A proline set in a strand marks this site on a SnoaL-like domain-containing protein, a surface that also takes in a helix face and the C-terminal tail. The binder is a nanobody, and both chains are numbered sequentially, with no antibody scheme. Structures and binding outcomes alike are computational estimates, and none has been measured.

Target: MGESENRAVIERLVQCLNDKRTEVMDDLFHEDAVMDWPQSGEQVIGAVNRRAIYGAFPGLPTITPRRMLSAGDLVTLEATLDYDGPVYRSVFIFELRDGRIARETAYWAEPFEAPDWRAAWVKVDPA

Starting nanobody: DVQLQASGGGSVQAGGSLRLSCVASQNLGDDYSMGWYRQVPGSQRERVALIWRSLTYYAGSVEGRFTISRDNAKNSIYLQMNNLKPEDSAVYYCRAVGDRGYWGQGTQVTVSS

Here is the predicted structure of the unmutated complex.
């Protein structure tokens, strides 16, 4: 599939999550797709488990995309995920096959205050 | 360095309309997510609307009443606010996020009952 079509799949995924309409997200994934969460060592294998996880979410995040990059069947998305209290800087790595997500790897980083010791050499976002 | 200039705030009675504008000092492109946030004193800024590529998103409290749009030729985004309610009173900020993040200065919206 073309990179433009792969990016559109990820755009649609973000739309569904921001609209809180998880029931239509399964069309974006392969039946056997894996969601990989290296920080906890967990994998969500297949559509049955994926649907159960989305149905049980303790609150879907509000997603603000930061930057999306693609190369062939690989798409990465940096975003801020706001869980109505906890906020994370997240990175998603999507591997697509035939225009559907085959694997999603996700990381959630806690933000931290910029330390003073390097202030002279950095610019702080968001200003 | 990019500067964002927000304007269009003011006072209006409930049920009225306002249109906010935000002009960027340079073309940021479609890869930037651009949006409107609002803040009342003592609260965190709340995302009201976002435009990213061909997609738009709205807070539930404003959906159907507010419309975000973008005019790339003018490096601008807009927020059309219809059927305004007193709870929409806030300072409204525009934001652009991509490989860098930028905030505009706020514009006050006051809706009286």
């Amino acid at each position: 599939m073309g990179e433009s079509e792969n990016r559109a799949v990820i755009e649609r995924l973000v739309q569904c999550l921001n609209d809180k309409r998880t029931e239509v997200m399964d069309d974006l994934f392969h039946e056997d797709a894996v969601m990989d969460w290296p920080q906890s060592g967990e994998q969500v294998i297949g559509a049955v488990n994926r649907r159960a996880i989305y149905g049980a979410f303790p609150g879907l995040p509000t997603i603000t995309p930061r930057r999306m990059l693609s190369a062939g069947d690989l798409v990465t998305l940096e975003a801020t995920l706001d869980y109505d209290g906890p906020v994370y800087r997240s990175v998603f790595i999507f591997e697509l096959r035939d225009g559907r997500i085959a694997r999603e790897t996700a990381y959630w980083a806690e933000p931290f205050e910029a330390p003073d010791w390097r202030a002279a050499w950095v610019k702080v976002d968001p200003a | 360095d990019v500067q964002l200039q927000a304007s269009g705030g003011g006072s209006v009675q409930a049920g009225g309309s306002l249109r906010l504008s935000c002009v960027a000092s340079q073309n940021l492109g479609d890869d930037y997510s651009m949006g409107w946030y609002r803040q009342v004193p003592g609260s965190q800024r709340e995302r009201v609307a976002l435009i990213w590529r061909s997609l738009t998103y709205y807070a539930g409290s404003v959906e159907g009443r507010f419309t975000i749009s973008r005019d790339n030729a003018k490096n601008s985004i807009y927020l059309q606010m219809n059927n305004l309610k007193p709870e929409d009173s806030a300072v409204y900020y525009c934001r652009a996020v991509g490989d860098r993040g930028y905030w505009g200065q706020g514009t006050q919206v006051t809706v009286s009952s």

At the start, the nanobody's W52 in CDR2 lies against that proline, target P65, and target E11, V14, M68 and L77. Binder R53, L55 and Y57 line the helix, while CDR3 reaches target R66 on the strand and D125 in the tail. Every edit is to the binder, and each design is compared with its parent, the best design so far.

## Design 1: D31G, L50N, Y57L

In silico, affinity with D31G, L50N and Y57L falls far below the parent's. In the parent, binder D31 grazes target R66, L50 rests on target T64, and Y57 covers target V14, Q15 and N18. The variant cannot be placed reliably, so lost packing is only a plausible cause. The edits are dropped.

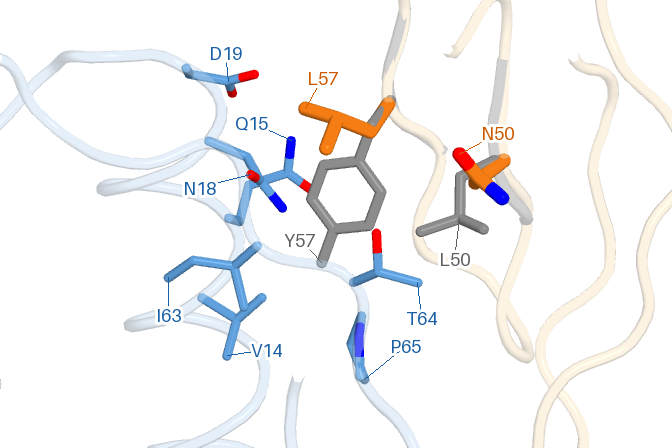
Y57L and L50N, laid onto the parent's pose near target V14, Q15, N18 and T64, with old side chains gray, new ones orange and target residues blue. Each close-up shows one of several predicted models, with close polar atoms joined by dashes; the text counts only contacts that most of the models share.

## Design 2: Y57F

It would seem that Y57F leaves predicted affinity higher. Both rings lie against target V14, Q15 and N18, so the contacts do not explain the gain, though shedding the hydroxyl may make the ring easier to bury here. This design becomes the parent.

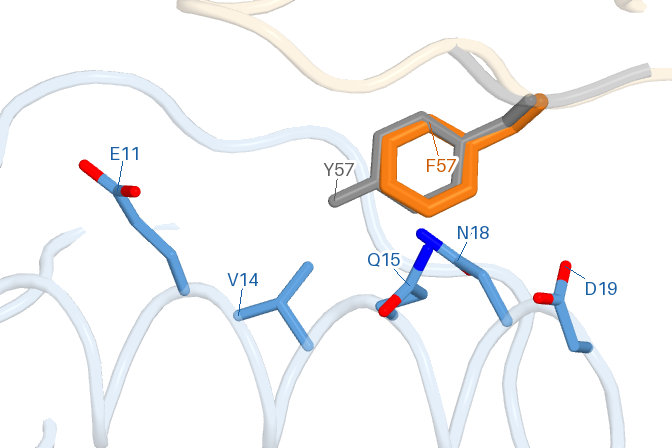
Y57F beside target V14, Q15 and N18.

## Design 3: S33T, L50Y, D99E

Assuming the binder acquires S33T, L50Y and D99E, the complex is expected to be much more stable. Where leucine meets only target T64, binder Y50 also covers target P65 and hydrogen-bonds to target N18 and the I63 backbone, linking helix and strand. Binder T33 and E99 keep their hydrogen bonds to target P65 and R66, and E99 adds contact with target R67.

Nearby, binder R47 trades its strand hydrogen bonds for a salt bridge with target D82, and binder S54 bonds to target E11. The tyrosine looks the likeliest contributor, but this design does not isolate it. All three edits carry forward.

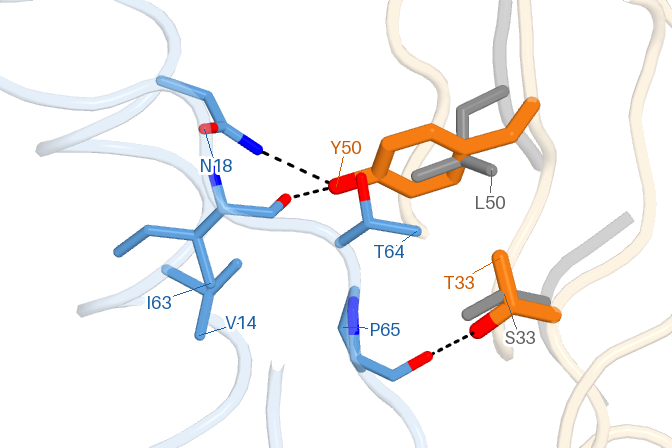
L50Y and S33T with target N18, I63, T64 and P65.

## Design 4: L55R

For the L55R variant, the modelled interface binds far worse. The parent's L55 sits on target V14 and Q15, and the variant has no dependable pose. A long, charged side chain probably fits poorly against this partly nonpolar patch. Leucine stays.

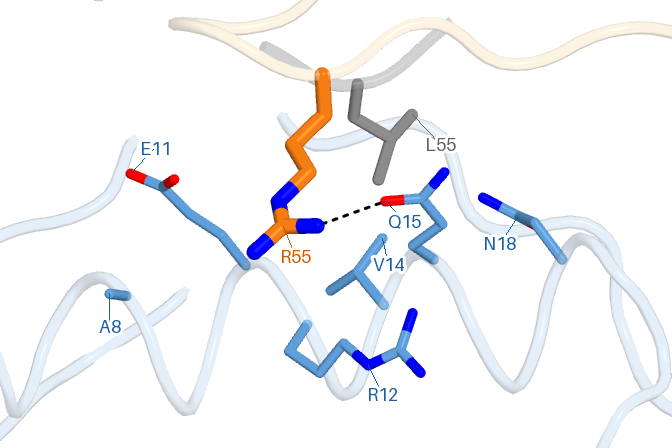
L55R near target E11, R12, V14 and Q15.

## Design 5: Y50L, V97T, G101A

Once Y50L, V97T and G101A are in the sequence, predicted affinity is much lower. No trustworthy complex emerges. Leucine cannot make the side-chain hydrogen bonds of binder Y50, threonine adds polarity where V97 meets target R66, and alanine may disturb the G101 backbone bond to target D125. Any of these could matter, and the parent stands.

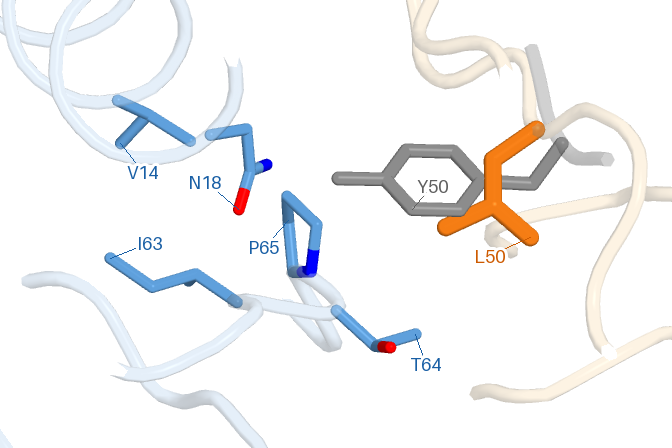
Y50L with target N18, I63, T64 and P65.

## Design 6: Y50K

Under Y50K, computed affinity goes down sharply. Lysine only skims the strand, and the hydrogen bonds to target N18 and I63 disappear. The binder settles differently, losing the salt bridge from its D1 to target K123. This single edit suggests that a flexible, charged chain cannot replace the tyrosine's ring and hydroxyl, and it is discarded.

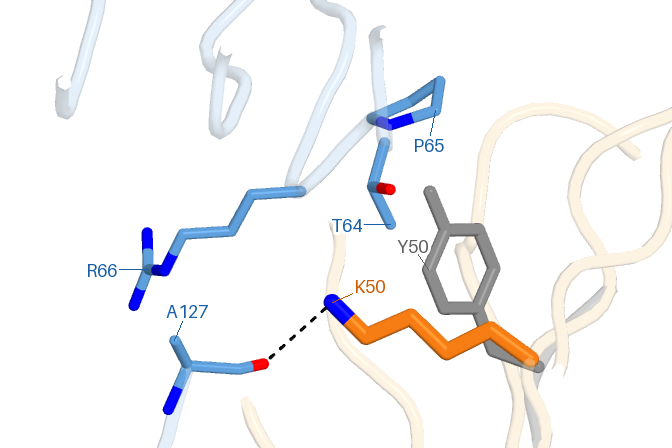
Y50K near target T64, P65, R66 and A127, with the parent laid onto the new pose.

## Design 7: L55V

In silico, the L55V variant's affinity improves over the parent's. Valine keeps leucine's contacts with target V14 and Q15 and adds target E11, while the backbone of binder T56 gains a hydrogen bond to target Q15. The shorter side chain may let CDR2 sit closer to the helix. This is the new parent.

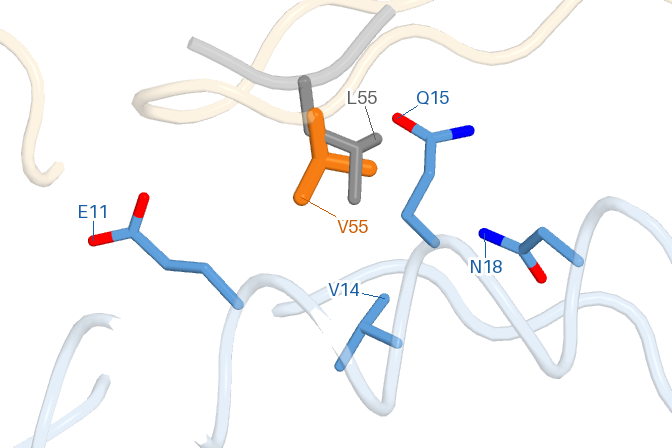
L55V against target E11, V14 and Q15.

## Design 8: Y50L, S54G, F57Y

Together, Y50L, S54G and F57Y appear to leave predicted affinity lower. Binder L50 retains only the contact with target T64, and G54 gives up serine's hydrogen bonds to target E11. Either ring at binder position 57 now rests on target N18 and T62, so the other two edits are likelier causes. None is kept.

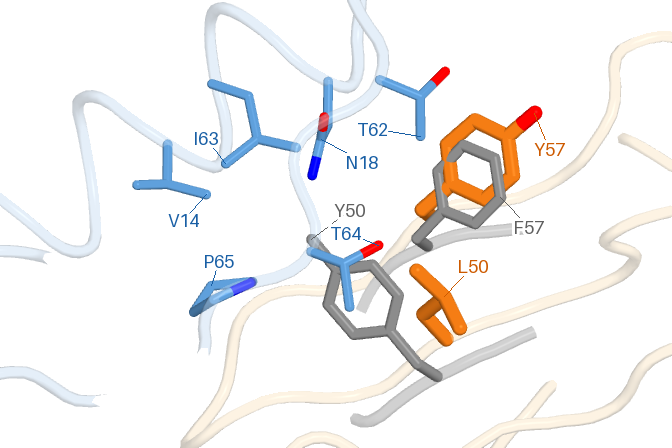
Y50L and F57Y with target N18, T62, T64 and P65.

## Design 9: V55T, F57L, R100P

With V55T, F57L and R100P, the complex is expected to be far less stable. Proline removes the salt bridge from binder R100 to target D125 and makes no lasting contact. Binder T55 touches target Q15 but no longer E11 or V14, while binder L57 still reaches target N18 and T62. A looser hold on both tail and helix may be responsible. The parent remains.

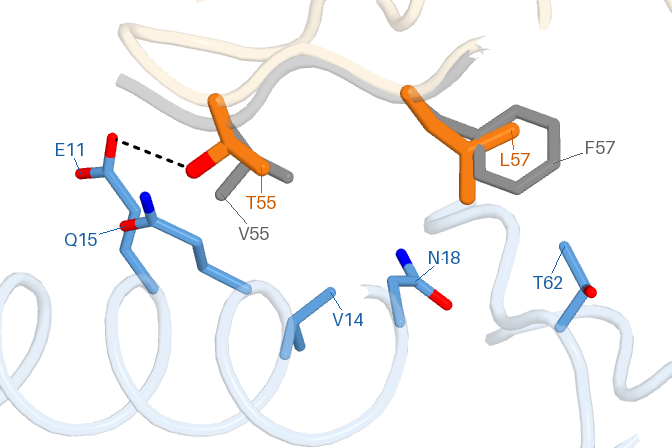
V55T and F57L near target V14, Q15, N18 and T62.

## Design 10: T56N

For the T56N variant, the modelled interface binds about as well as before. This binder position bonds to target Q15 through its backbone in both designs, which probably explains the tolerance. The edit is not adopted.

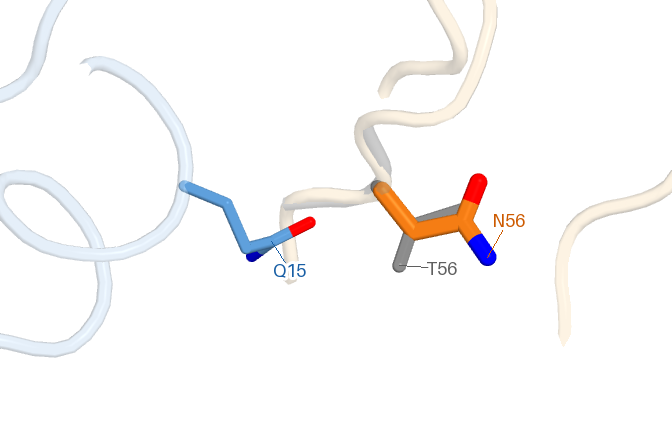
T56N beside target Q15.

## Design 11: Y50R, R53T, E99D

Once Y50R, R53T and E99D are in place, affinity is predicted to be far lower. The binding geometry becomes uncertain. The edits remove the bridging tyrosine and the arginine that pairs with target E11. Aspartate at binder position 99 bonds to target R66 in the starting design, making it a less likely culprit. All three are dropped.

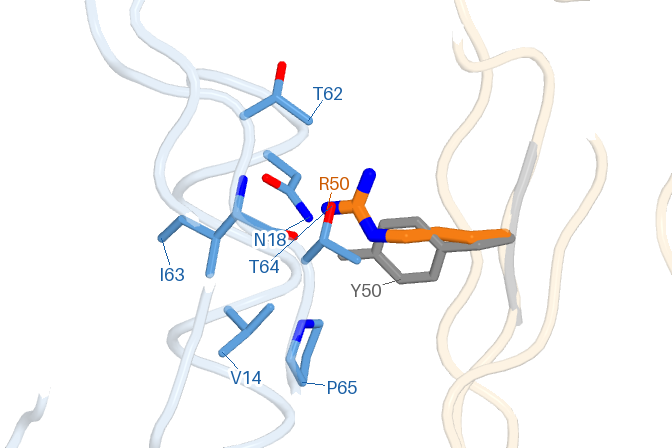
Y50R laid onto the parent's pose near target N18, I63, T64 and P65.

## Design 12: Y50L, R53S, V55S

Under Y50L, R53S and V55S, computed affinity drops steeply. The variant finds no convincing placement. In the parent, these three side chains together cover target E11, V14, Q15, M68 and the strand around T64, so shrinking them all plausibly strips CDR2 of much of its grip. The parent is unchanged.

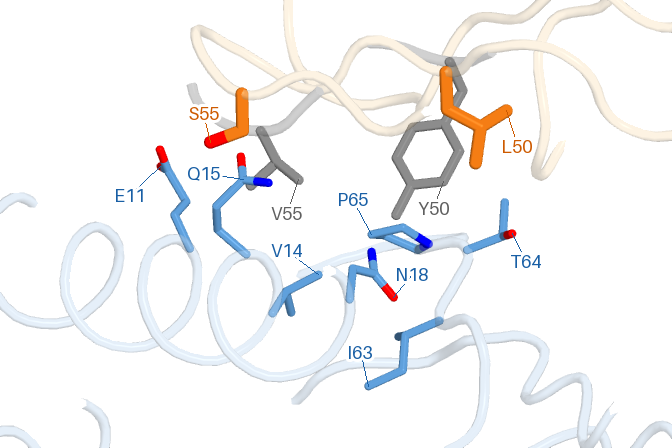
Y50L and V55S laid onto the parent's pose near target E11, V14, Q15 and T64.

## Design 13: F57Y

In silico, the F57Y variant's affinity is on par with the parent's. The ring still meets target N18 and T62, although the distant salt bridge between binder D1 and target K123 is lost. Phenylalanine's advantage in design 2 thus seems to depend on context, perhaps because the ring has different neighbours there. F57 stays.

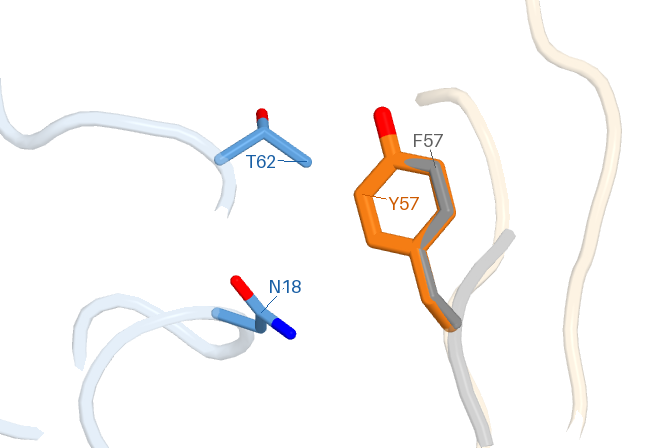
F57Y beside target N18 and T62.

## Design 14: G98D

It would seem that G98D leaves predicted affinity much lower. Aspartate presses against target R66, which glycine only brushes, but forms no salt bridge. Binder V97 moves from target R66 to T64, and binder R47 loses target T62 and D82. CDR3 may need glycine's small size or flexibility to seat the binder, and glycine is retained.

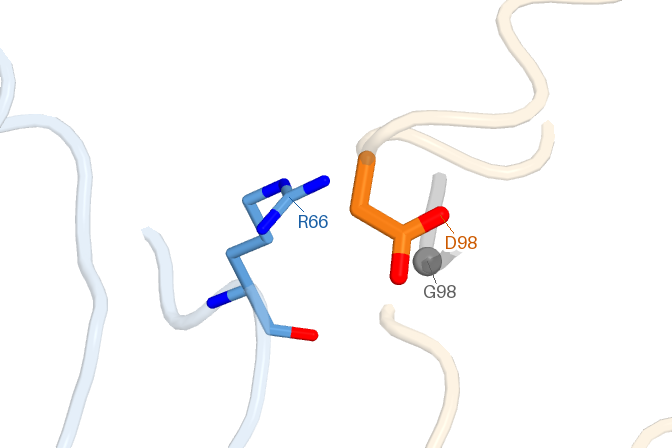
G98D beside target R66, with the parent laid onto the new pose.

## Design 15: D31Y, F57N, R95F

Assuming the binder acquires D31Y, F57N and R95F, the modelled complex is less stable. Binder position 31 remains peripheral, N57 scarcely reaches target N18 and T62, and F95 cannot make arginine's hydrogen bond to the target P126 backbone. The salt bridge from binder R47 to target D82 also goes. The cost may be shared, and no edit is kept.

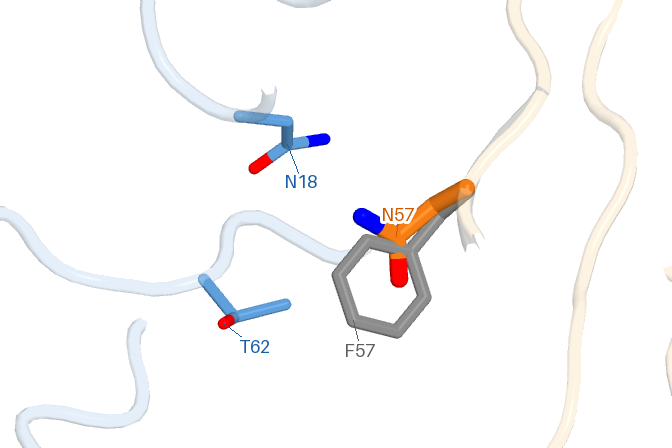
F57N near target N18 and T62.

## Design 16: T33V, Y50R, G98A

For the variant with T33V, Y50R and G98A, the interface is predicted to bind far worse. Its pose is too uncertain to interpret. Valine lacks the hydroxyl that binder T33 offers the target P65 backbone, and the other edits alter positions already sensitive in designs 6 and 14, so each could contribute. The parent holds.

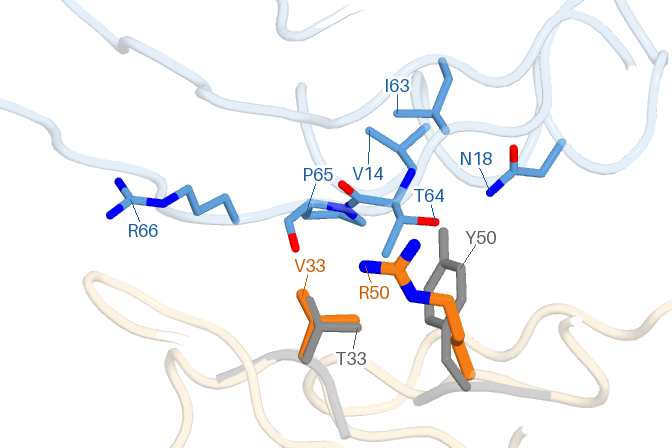
Y50R and T33V laid onto the parent's pose near target N18, I63, T64 and P65.

## Design 17: V55H, F57N, E99H

Once V55H, F57N and E99H are in the sequence, expected affinity is much lower. Binder H55 gains a hydrogen bond to target N18 but leaves target E11 and V14, and binder N57 makes little contact. Binder H99 leans on target R67 without the backbone bond to target R66. The new polar contact apparently cannot offset these losses, and the edits are set aside.

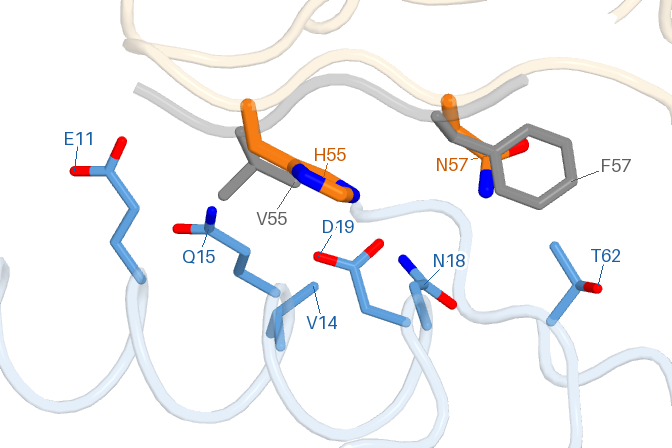
V55H and F57N with target E11, V14, Q15, N18 and T62.

## Design 18: W52M, V55I, G98L

Under W52M, V55I and G98L, modelled affinity goes down by a wide margin. Methionine keeps target P65 and M68 and adds R67, but loses tryptophan's contacts with target E11, V14 and L77. Binder I55 lets go of target Q15, and L98 hardly meets target R66. Losing the broad indole is a plausible cause, though replacing binder G98 could also account for it. The parent stays.

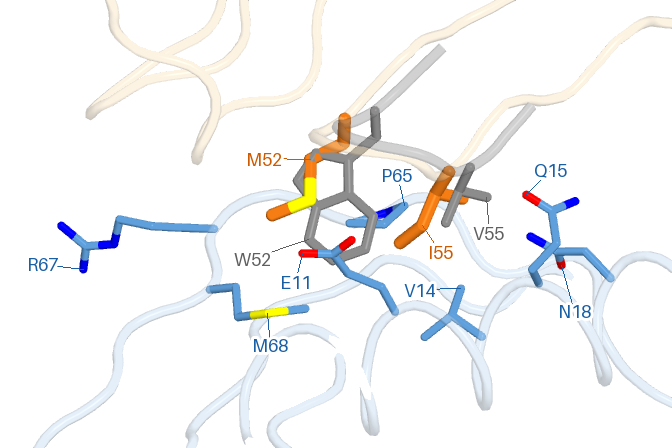
W52M and V55I among target E11, V14, Q15, P65, R67 and M68.

## Design 19: S54T

In silico, the S54T variant's affinity roughly matches the parent's. Threonine keeps a side-chain hydrogen bond to target E11 but loses the backbone one, which suggests that the hydroxyl is enough. Serine is retained.

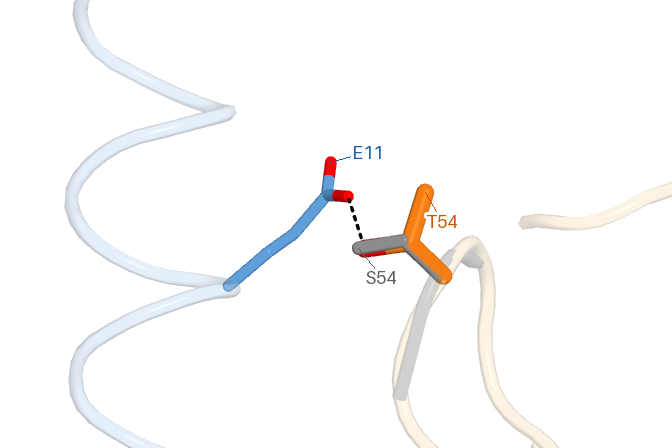
S54T beside target E11.

## What the predictions favor

The best overall is design 7, which carries S33T, L50Y, L55V, Y57F and D99E and is predicted to bind far better than the start, with a confidently modelled interface.

Final nanobody: DVQLQASGGGSVQAGGSLRLSCVASQNLGDDYTMGWYRQVPGSQRERVAYIWRSVTFYAGSVEGRFTISRDNAKNSIYLQMNNLKPEDSAVYYCRAVGERGYWGQGTQVTVSS

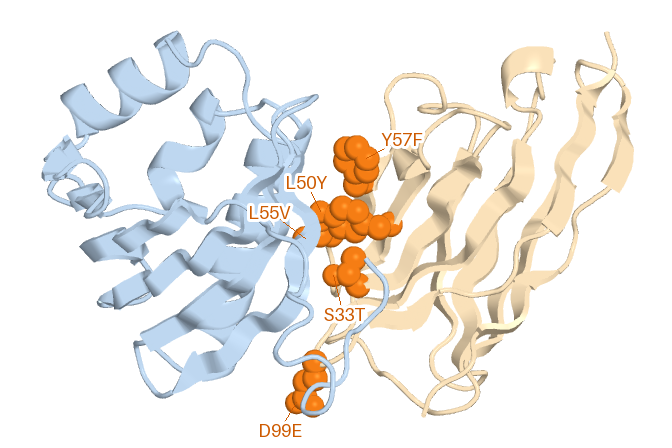
The final complex, with the target pale blue, the binder pale orange and side chains that differ from the start as orange spheres.

The predictions favor a CDR2 that spans the target's helix and strand with aromatic side chains. Binder Y50 has the strongest support: its ring covers target T64 and P65 while it hydrogen-bonds to target N18 and I63, and every design that replaces it fares worse. Binder W52 reaches from target V14 to M68 and L77, though it is never edited alone. Binder position 55 favors compact, nonpolar valine over leucine, and position 57 accepts phenylalanine or tyrosine in the final setting.

Around this core, the favored binder meets target E11 with R53 and a small hydroxyl side chain at position 54, the target P65 backbone with T33, and target D82 with R47. Its R95 and R100 hold the target's tail at P126 and D125. These roles are inferred mostly from contacts and combined edits. Binder position 56 works through its backbone and tolerates asparagine.

The predictions argue against long, positively charged side chains at binder positions 50 and 55 and against aspartate in place of G98. More tentatively, they disfavor any other replacement of that glycine, and trading the aromatic or nonpolar side chains of CDR2 for small polar ones.